Swapping interface residues in a nanobody against a DUF309 protein

The target is a bacterial protein containing a DUF309 domain, and the binder is a 118-residue nanobody.

Target sequence: MSIHNPDRKRYTTIPFPARKFIPGKSIHPDRDPHGSHIPSLPKLDKDLHQDNWMNSQHYLYAVDLFNFGFWWEAHEVLEKIWVHSGKKSSTAIFIQGLIQIAAALLKDSQNISQGAKNLQSKGLPKLKSQSGVYLGIDVGQFVSEIERYFSGEVMDLPEIILQEKVEDI

Starting nanobody: EVQLQESGGGLVQAGGSLRLSCAASGSISDYDIVGWYRQAPGKQREVVAVIIMFGKIRYVDSVKGRFTISRDNAKNTVYLQMNSLKPEDTAVYYCNVLALSSPPANEWGKGTLVTVSS

Backbone model:
Amino acid sequence: MSIHNPDRKRYTTIPFPARKFIPGKSIHPDRDPHGSHIPSLPKLDKDLHQDNWMNSQHYLYAVDLFNFGFWWEAHEVLEKIWVHSGKKSSTAIFIQGLIQIAAALLKDSQNISQGAKNLQSKGLPKLKSQSGVYLGIDVGQFVSEIERYFSGEVMDLPEIILQEKVEDI
Amino acid sequence: EVQLQESGGGLVQAGGSLRLSCAASGSISDYDIVGWYRQAPGKQREVVAVIIMFGKIRYVDSVKGRFTISRDNAKNTVYLQMNSLKPEDTAVYYCNVLALSSPPANEWGKGTLVTVSS
């Protein structure tokens, strides 16, 4: 059984923080000069859309962070995208779903079971508001992975696999 | 790139207990997933118990309530306490540590044989 794929794809070359932040255990990066920091990213200059996501360093880095267990950091980067995108768009709703699933994974990993369950119940419907390949994510496949992980059916951590839109024929 | 060495395997009668140890040559505190796996003759290697990320512990159903995984980062050691052993627990037991990082790290021990006689 392959529980976790150590060769997960990176979509950026932006360095990871030195350590994963653990809420309530780690000193917040903004208040600790020796703490682990999210690297400075290029200026966020365009709203995230279905036809431009592959060019968004913020989005691609958030996916890298998510896939490598930097769930607090992924949540932080995705929140910047979400705020920038005008909160009510279909893209913003989907990004909020990703934020909530990253937070659910973080709380689950800390054994905060009710908090993780609450965040799943909020995030999954937001992801399901889209179908097919959305922002590069096969939504059905990704939602299934999340549900199977939280149910205990599989032990593999969920992975975001980015795909270009499926072409006709 | 730590090296892992398991110990504590052996022959035990059904209903007995063993404690496996996995000594690492260096720090294991920064590994994201730490666990025990086993391989019975003629079968694929399967997960037994893992500590995931910030402390979530999961067991395969067949060992729940009987096995306990733990780690001691100060000693760079992972443990598996195996109680109420059954003949079907007979296998080579492997320790593994995995870092989801760049570059990734995935280190396996050499294994220790556990034989449970009826």

The site combined the target's N-terminal loop, a patch around Lys20 and Phe68, a stretch around Asp108, and the region from Tyr149 to Leu157. All structures and outcomes here came from a structural model, so they are plausible predictions that nobody has checked by experiment. Numbering is sequential along each chain, not an antibody scheme. Swapped residues are always the nanobody's, and the partners they touch are the target's.

The first mutant was Tyr59→Leu + Asn106→Phe. Tyr59 in CDR2 grazed Met155, and Asn106 in CDR3 rested against Pro6. The pair was predicted to be beneficial and became the working design. Leu59 still only grazed Met155 and Phe106 had no stable partner, but the nanobody's Ser102 now reached the target's Phe68. CDR3 may have settled differently, though the contacts explain little.

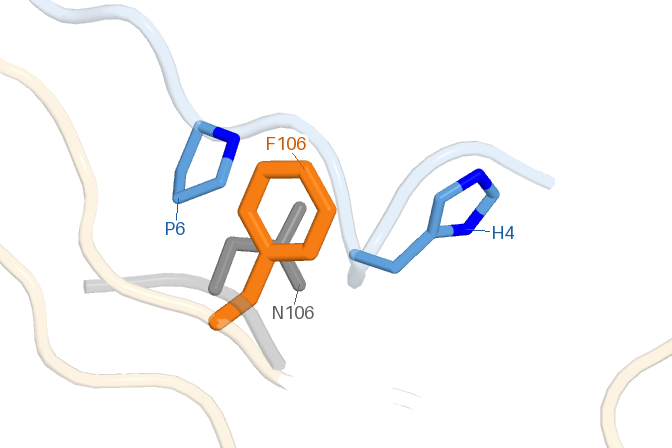
Asn106→Phe beside target His4 and Pro6, with the old side chain gray, the new one orange and target residues blue. Here and below, any dashes link polar atoms that lie close in one sampled model; only those that persist from model to model count as bonds in the text.

Next came Gly55→Val + Arg58→Gln + Phe106→Tyr. Gly55 made backbone hydrogen bonds to Ser109 and Asn111, while Phe106 was unengaged. Arg58 formed a salt bridge with Asp108, hydrogen-bonded to the backbone of Tyr149 and Val154, and lay against Tyr149 and Met155. Computed binding fell sharply. Val55 kept its bonds and Tyr106 stayed free, but Gln58 retained only Met155, suggesting that a shorter, neutral side chain could not serve this polar site.

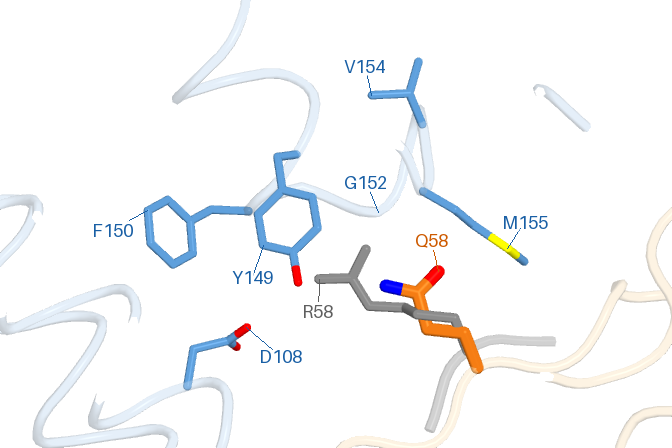
Arg58→Gln near target Asp108, Tyr149, Val154 and Met155.

Gly55→Asp + Arg58→Phe + Pro104→Ser changed the same CDR2 pair, plus a CDR3 proline lying against Pro6 and Asp7. It ranked far lower, with no reliable docking. Phenylalanine cannot donate the hydrogen bonds that arginine did, which may have contributed.

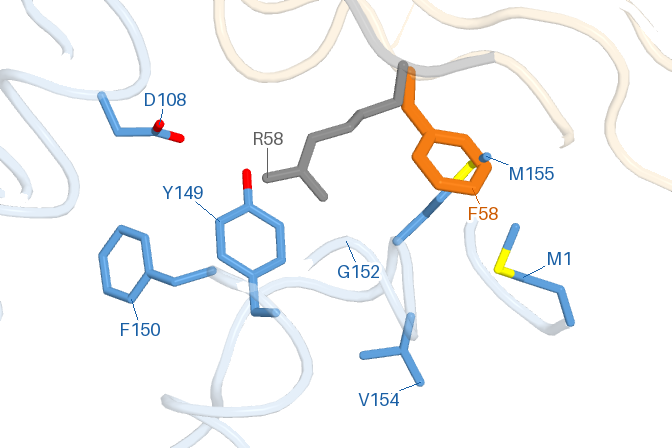
Arg58→Phe overlaid on the working design's pose, near target Asp108, Tyr149 and Met155.

In Phe54→Pro + Leu100→Ile, the CDR2 phenylalanine had nestled among Lys20, Ile22, Leu106, Ser109 and Gln110, and the CDR3 leucine touched Pro6 and Phe68. The modelled interaction got much weaker. Pro54 reached only Ser109, Ile100 kept only Phe68, and the nanobody's Met53 lost its packing. The large ring probably both filled a pocket and positioned its neighbor.

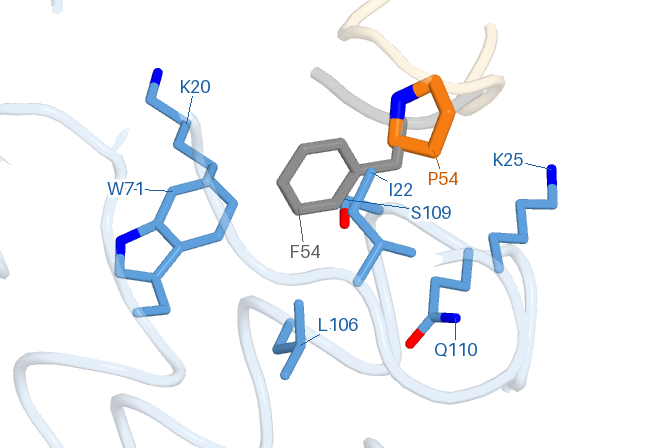
Phe54→Pro among target Lys20, Ile22, Leu106, Ser109 and Gln110.

Arg58→Lys + Asn96→Lys + Ser101→Thr revisited the arginine bridging to Asp108. In CDR3, Asn96 had no regular partner and Ser101 brushed Phe68. Computed binding went up, and this became the working design. Lys58 lost the salt bridge but kept the backbone bonds and packing, Lys96 gained a hydrogen bond to Asn5, and Thr101 brushed Asp7 and Phe68. The bridge therefore looked dispensable, and the new bond may have helped, though no swap could be credited alone.

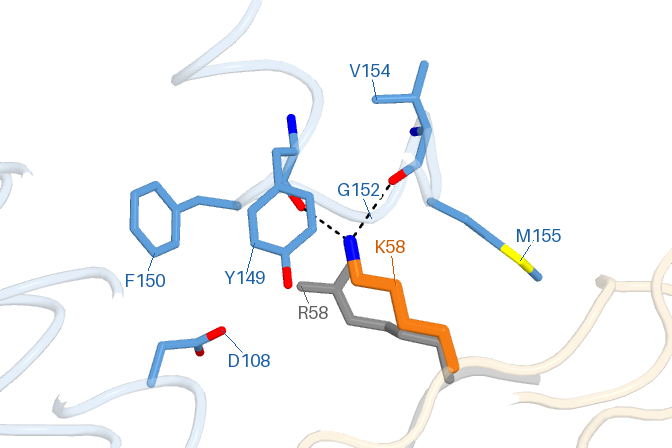
Arg58→Lys near target Asp108, Tyr149, Val154 and Met155.

Met53→Trp + Phe106→Ser replaced a CDR2 methionine fitted against Lys20, Gly69 and Trp71, and a phenylalanine now skimming Asn5. This was expected to hurt badly, and no dependable complex emerged. A rigid indole may have been too bulky for a space that suited flexible methionine.

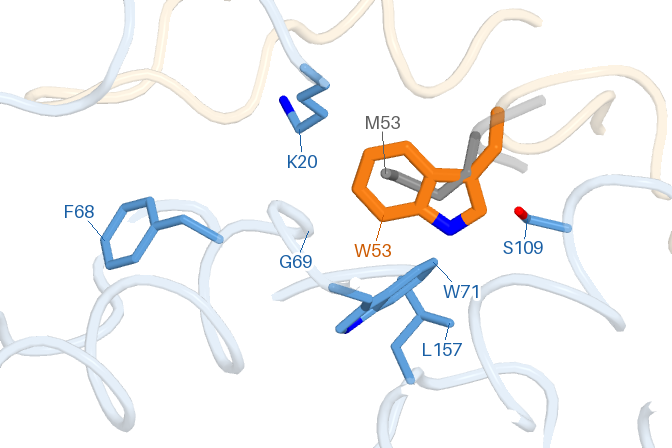
Met53→Trp beside target Lys20, Gly69 and Trp71.

Asp32→Asn + Gly55→Arg + Leu100→His altered CDR1's salt bridge to Lys20, the glycine bonded to Ser109 and Asn111, and the leucine now against His4 and Phe68. The prediction was strongly deleterious, with the binding mode unresolved. Lost charge pairing, a crowded turn or a more polar residue against Phe68 could each have mattered.

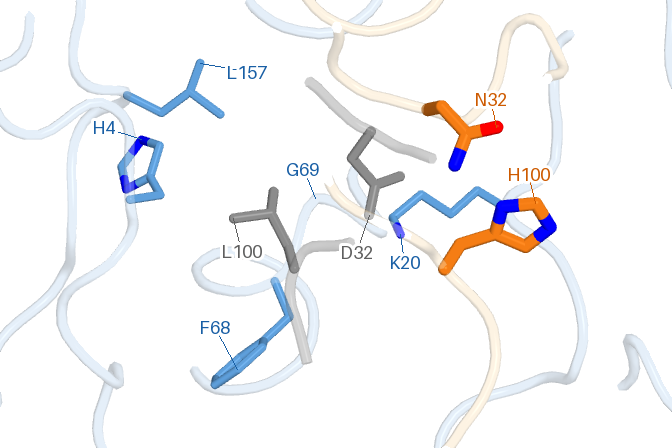
Leu100→His and Asp32→Asn overlaid on the working design's pose, near target His4, Lys20 and Phe68.

Phe54→Ser + Leu59→Pro + Leu100→Phe involved the ring beside Ile22, the leucine grazing Met155 and the leucine against His4 and Phe68. The mutant ranked far below the working design and could not be placed with confidence. Serine would leave the pocket largely empty, and proline might distort the CDR2 strand.

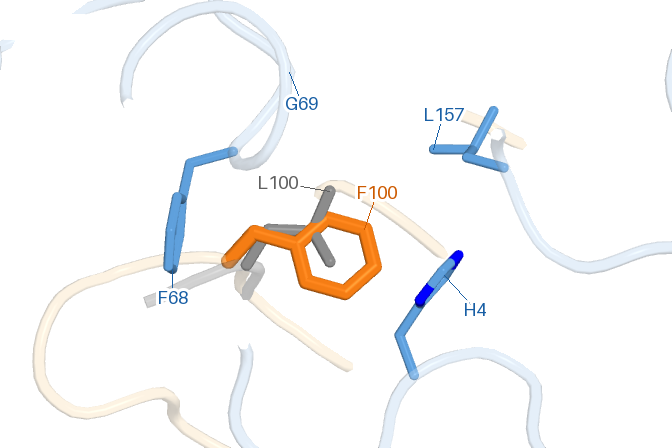
Leu100→Phe overlaid on the working design's pose, near target His4, Phe68 and Leu157.

Phe54→Gln + Leu100→Phe changed the same ring and the leucine at Phe68, leaving nanobody position 59 alone. Computed binding dropped steeply. Gln54 touched just Ile22 and Gln110, and Phe100 traded His4 for Leu157. The nanobody's Lys56 and Lys58 lost their bonds to the backbone of Ser109 and Val154, respectively, so a poorly filled pocket may have loosened CDR2.

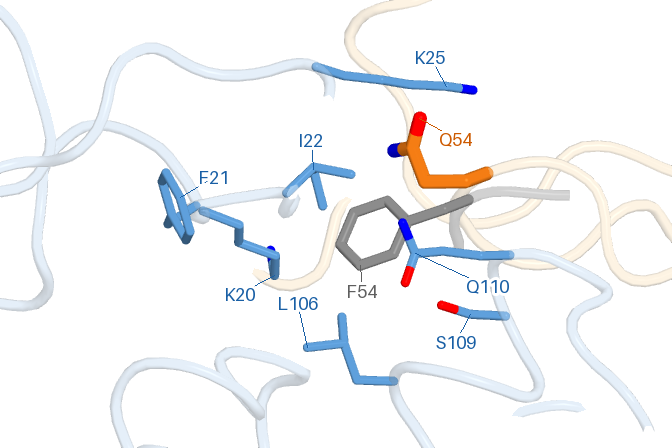
Phe54→Gln among target Lys20, Ile22, Leu106 and Gln110.

Asp32→Trp + Ser102→Gly took the aspartate paired with Lys20 and a CDR3 serine that hydrogen-bonded to Asp7 and lay against Arg10 and Phe68. The swaps were predicted to be highly deleterious, and docking was uncertain. Neither replacement could reproduce the old polar interaction, a plausible cause.

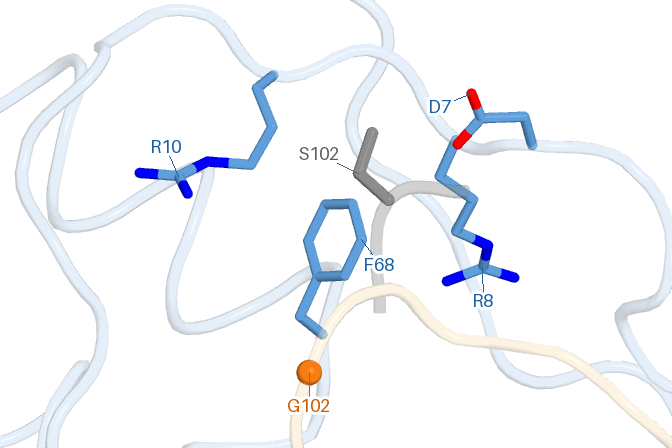
Ser102→Gly overlaid on the working design's pose, near target Asp7, Arg10 and Phe68.

Leu98→Arg + Pro104→Asn concerned CDR3's hold on the N-terminal loop, where Leu98 met His4 and Asn5, and Pro104 lay along Asn5, Pro6 and Asp7. The ranking fell a long way, without a trustworthy pose. Compact nonpolar side chains probably fitted this surface better.

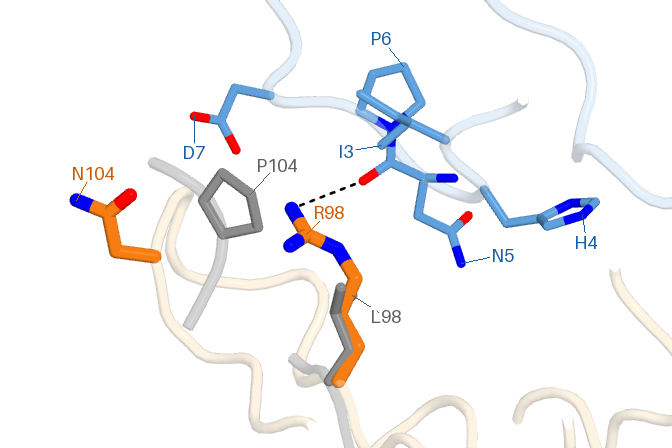
Leu98→Arg and Pro104→Asn along target residues Ile3 to Asp7.

Phe54→Gln + Leu100→Phe + Ser102→Thr combined the earlier swaps facing Ile22 and Phe68 with one at the serine bonded to Asp7. The modelled interaction was much weaker than the working design's. Gln54 held only Ile22, and Phe100 again met Phe68 and Leu157. Thr102 lost the Asp7 bond despite having a hydroxyl, perhaps because its methyl group changed the fit.

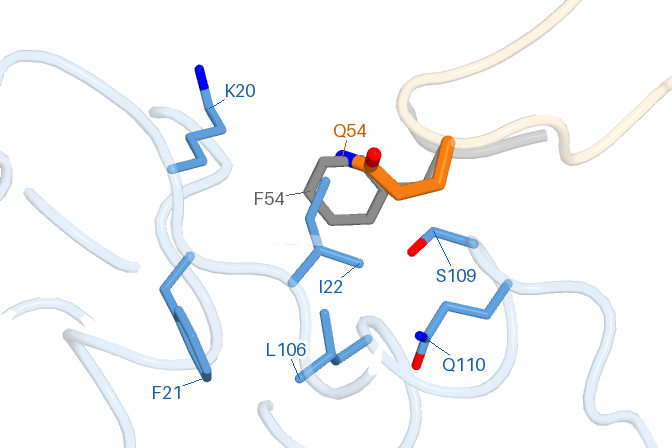
Phe54→Gln near target Lys20, Ile22, Leu106 and Ser109.

Lys58→Arg + Ser102→Ile + Phe106→Glu replaced the lysine bonded to Tyr149 and Val154, the serine bonded to Asp7 and the ring skimming Asn5. A large fall in computed binding followed. Arg58 regained the Asp108 bridge but missed Val154, Ile102 kept the packing without the hydrogen bond, and Glu106 found no partner. The nanobody's Pro104 also left Asp7. Since arginine had served in earlier working designs, the CDR3 swaps were the likelier cause.

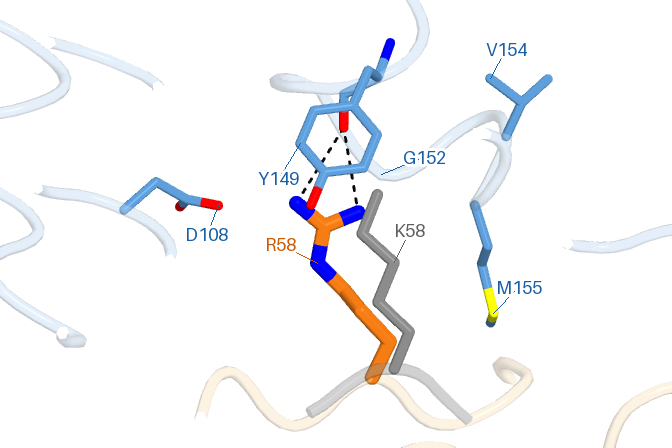
Lys58→Arg near target Asp108, Tyr149, Val154 and Met155.

Pro103→Ser + Pro104→Asn changed adjacent CDR3 prolines, the former brushing Asp7 and the latter lining Asn5 to Asp7. This was expected to hurt considerably. Ser103 made no lasting contact, Asn104 only grazed Pro6 and Asp7, and the nanobody's Ser102 came off Phe68. The prolines had probably held the loop in shape.

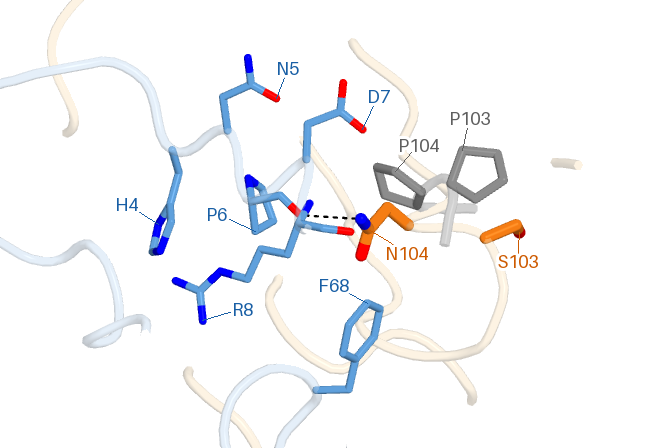
Pro104→Asn and Pro103→Ser near target Asn5, Pro6, Asp7 and Phe68.

In Ile52→Leu + Thr101→Ser, the CDR2 isoleucine had leaned on Leu157, and the threonine lightly touched Asp7 and Phe68. The mutant ranked much lower. Leu52 moved to Tyr149, Ser101 still brushed Phe68, and the nanobody's Gly55 lost its bond to Ser109. Earlier working designs had carried Ser101, so leucine's different branching may have shifted CDR2.

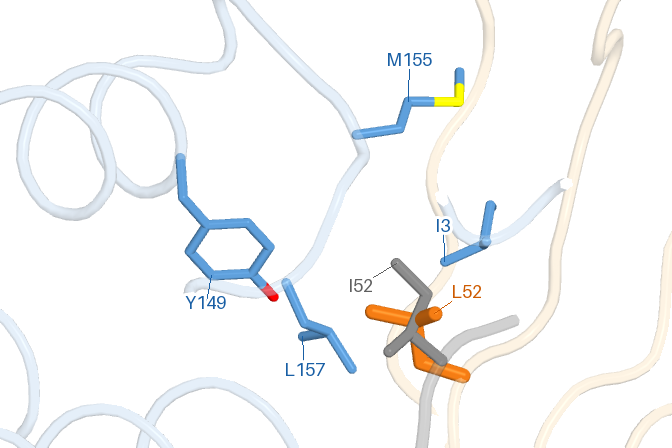
Ile52→Leu near target Tyr149, Met155 and Leu157.

Val50→Pro + Leu98→Asp + Leu100→Phe replaced a CDR2 valine against Ile3 and the leucines flanking His4. Predicted binding suffered heavily, and no convincing complex formed. Proline in a strand and a charge in a packed position were both plausible liabilities.

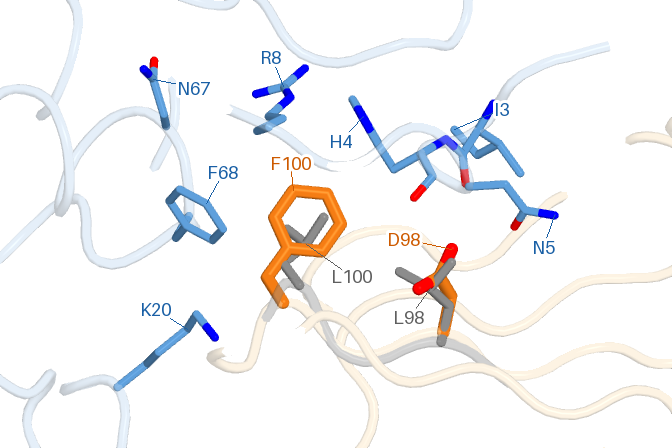
Leu100→Phe and Leu98→Asp overlaid on the working design's pose, near target His4, Asn5 and Phe68.

Val50→Phe + Ser102→Ile changed the valine against Ile3 and the serine bonded to Asp7. The pair was predicted to be very deleterious, with no settled pose. The ring may have crowded Ile3, while isoleucine offered Asp7 no hydroxyl.

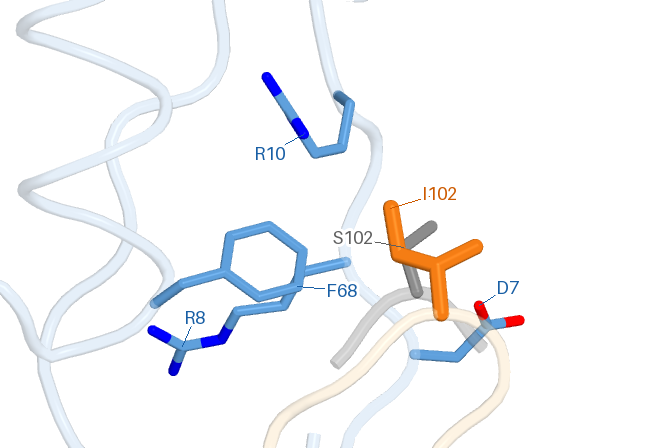
Ser102→Ile near target Asp7, Arg10 and Phe68.

The best design overall was the working design carrying Arg58→Lys + Tyr59→Leu + Asn96→Lys + Ser101→Thr + Asn106→Phe. It ranked far higher than the start, with a confidently predicted interface.

Final nanobody: EVQLQESGGGLVQAGGSLRLSCAASGSISDYDIVGWYRQAPGKQREVVAVIIMFGKIKLVDSVKGRFTISRDNAKNTVYLQMNSLKPEDTAVYYCKVLALTSPPAFEWGKGTLVTVSS

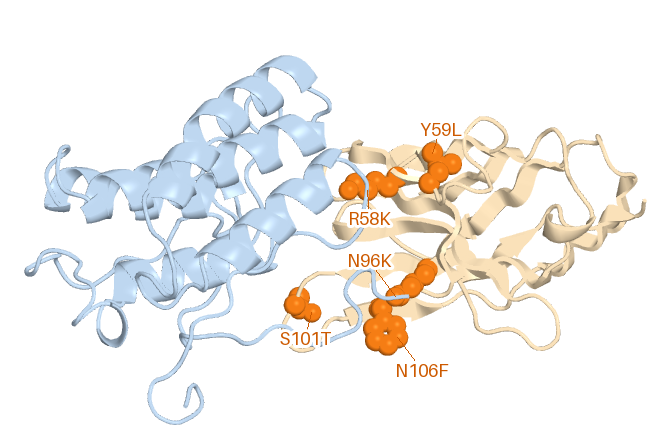
The whole final complex, with the target pale blue, the nanobody pale orange and side chains that differ from the start as orange spheres.

Every mutant combined swaps, so preferences at single positions remain inferences. In CDR2, the predictions favored an aromatic ring at 54 against the target's Ile22 and Leu106, flexible Met53 against Trp71, and glycine at 55. They also favored compact, branched Val50 and Ile52, and a long, positive hydrogen-bond donor at 58 for the target backbone at Tyr149 and Val154. The nanobody's Asp32 and Lys56 supplied opposite charges for the target's Lys20 and Asp108.

In CDR3, the predictions favored leucines at 98 and 100 around the target's His4 and Phe68, Lys96 reaching Asn5, a small serine at 102 bonding to Asp7, and prolines at 103 and 104. They argued against shrinking the ring at 54, adding bulk at 50, 53 or 55, removing the charge at 32 or 58, and putting polar groups in place of the packed leucines and prolines.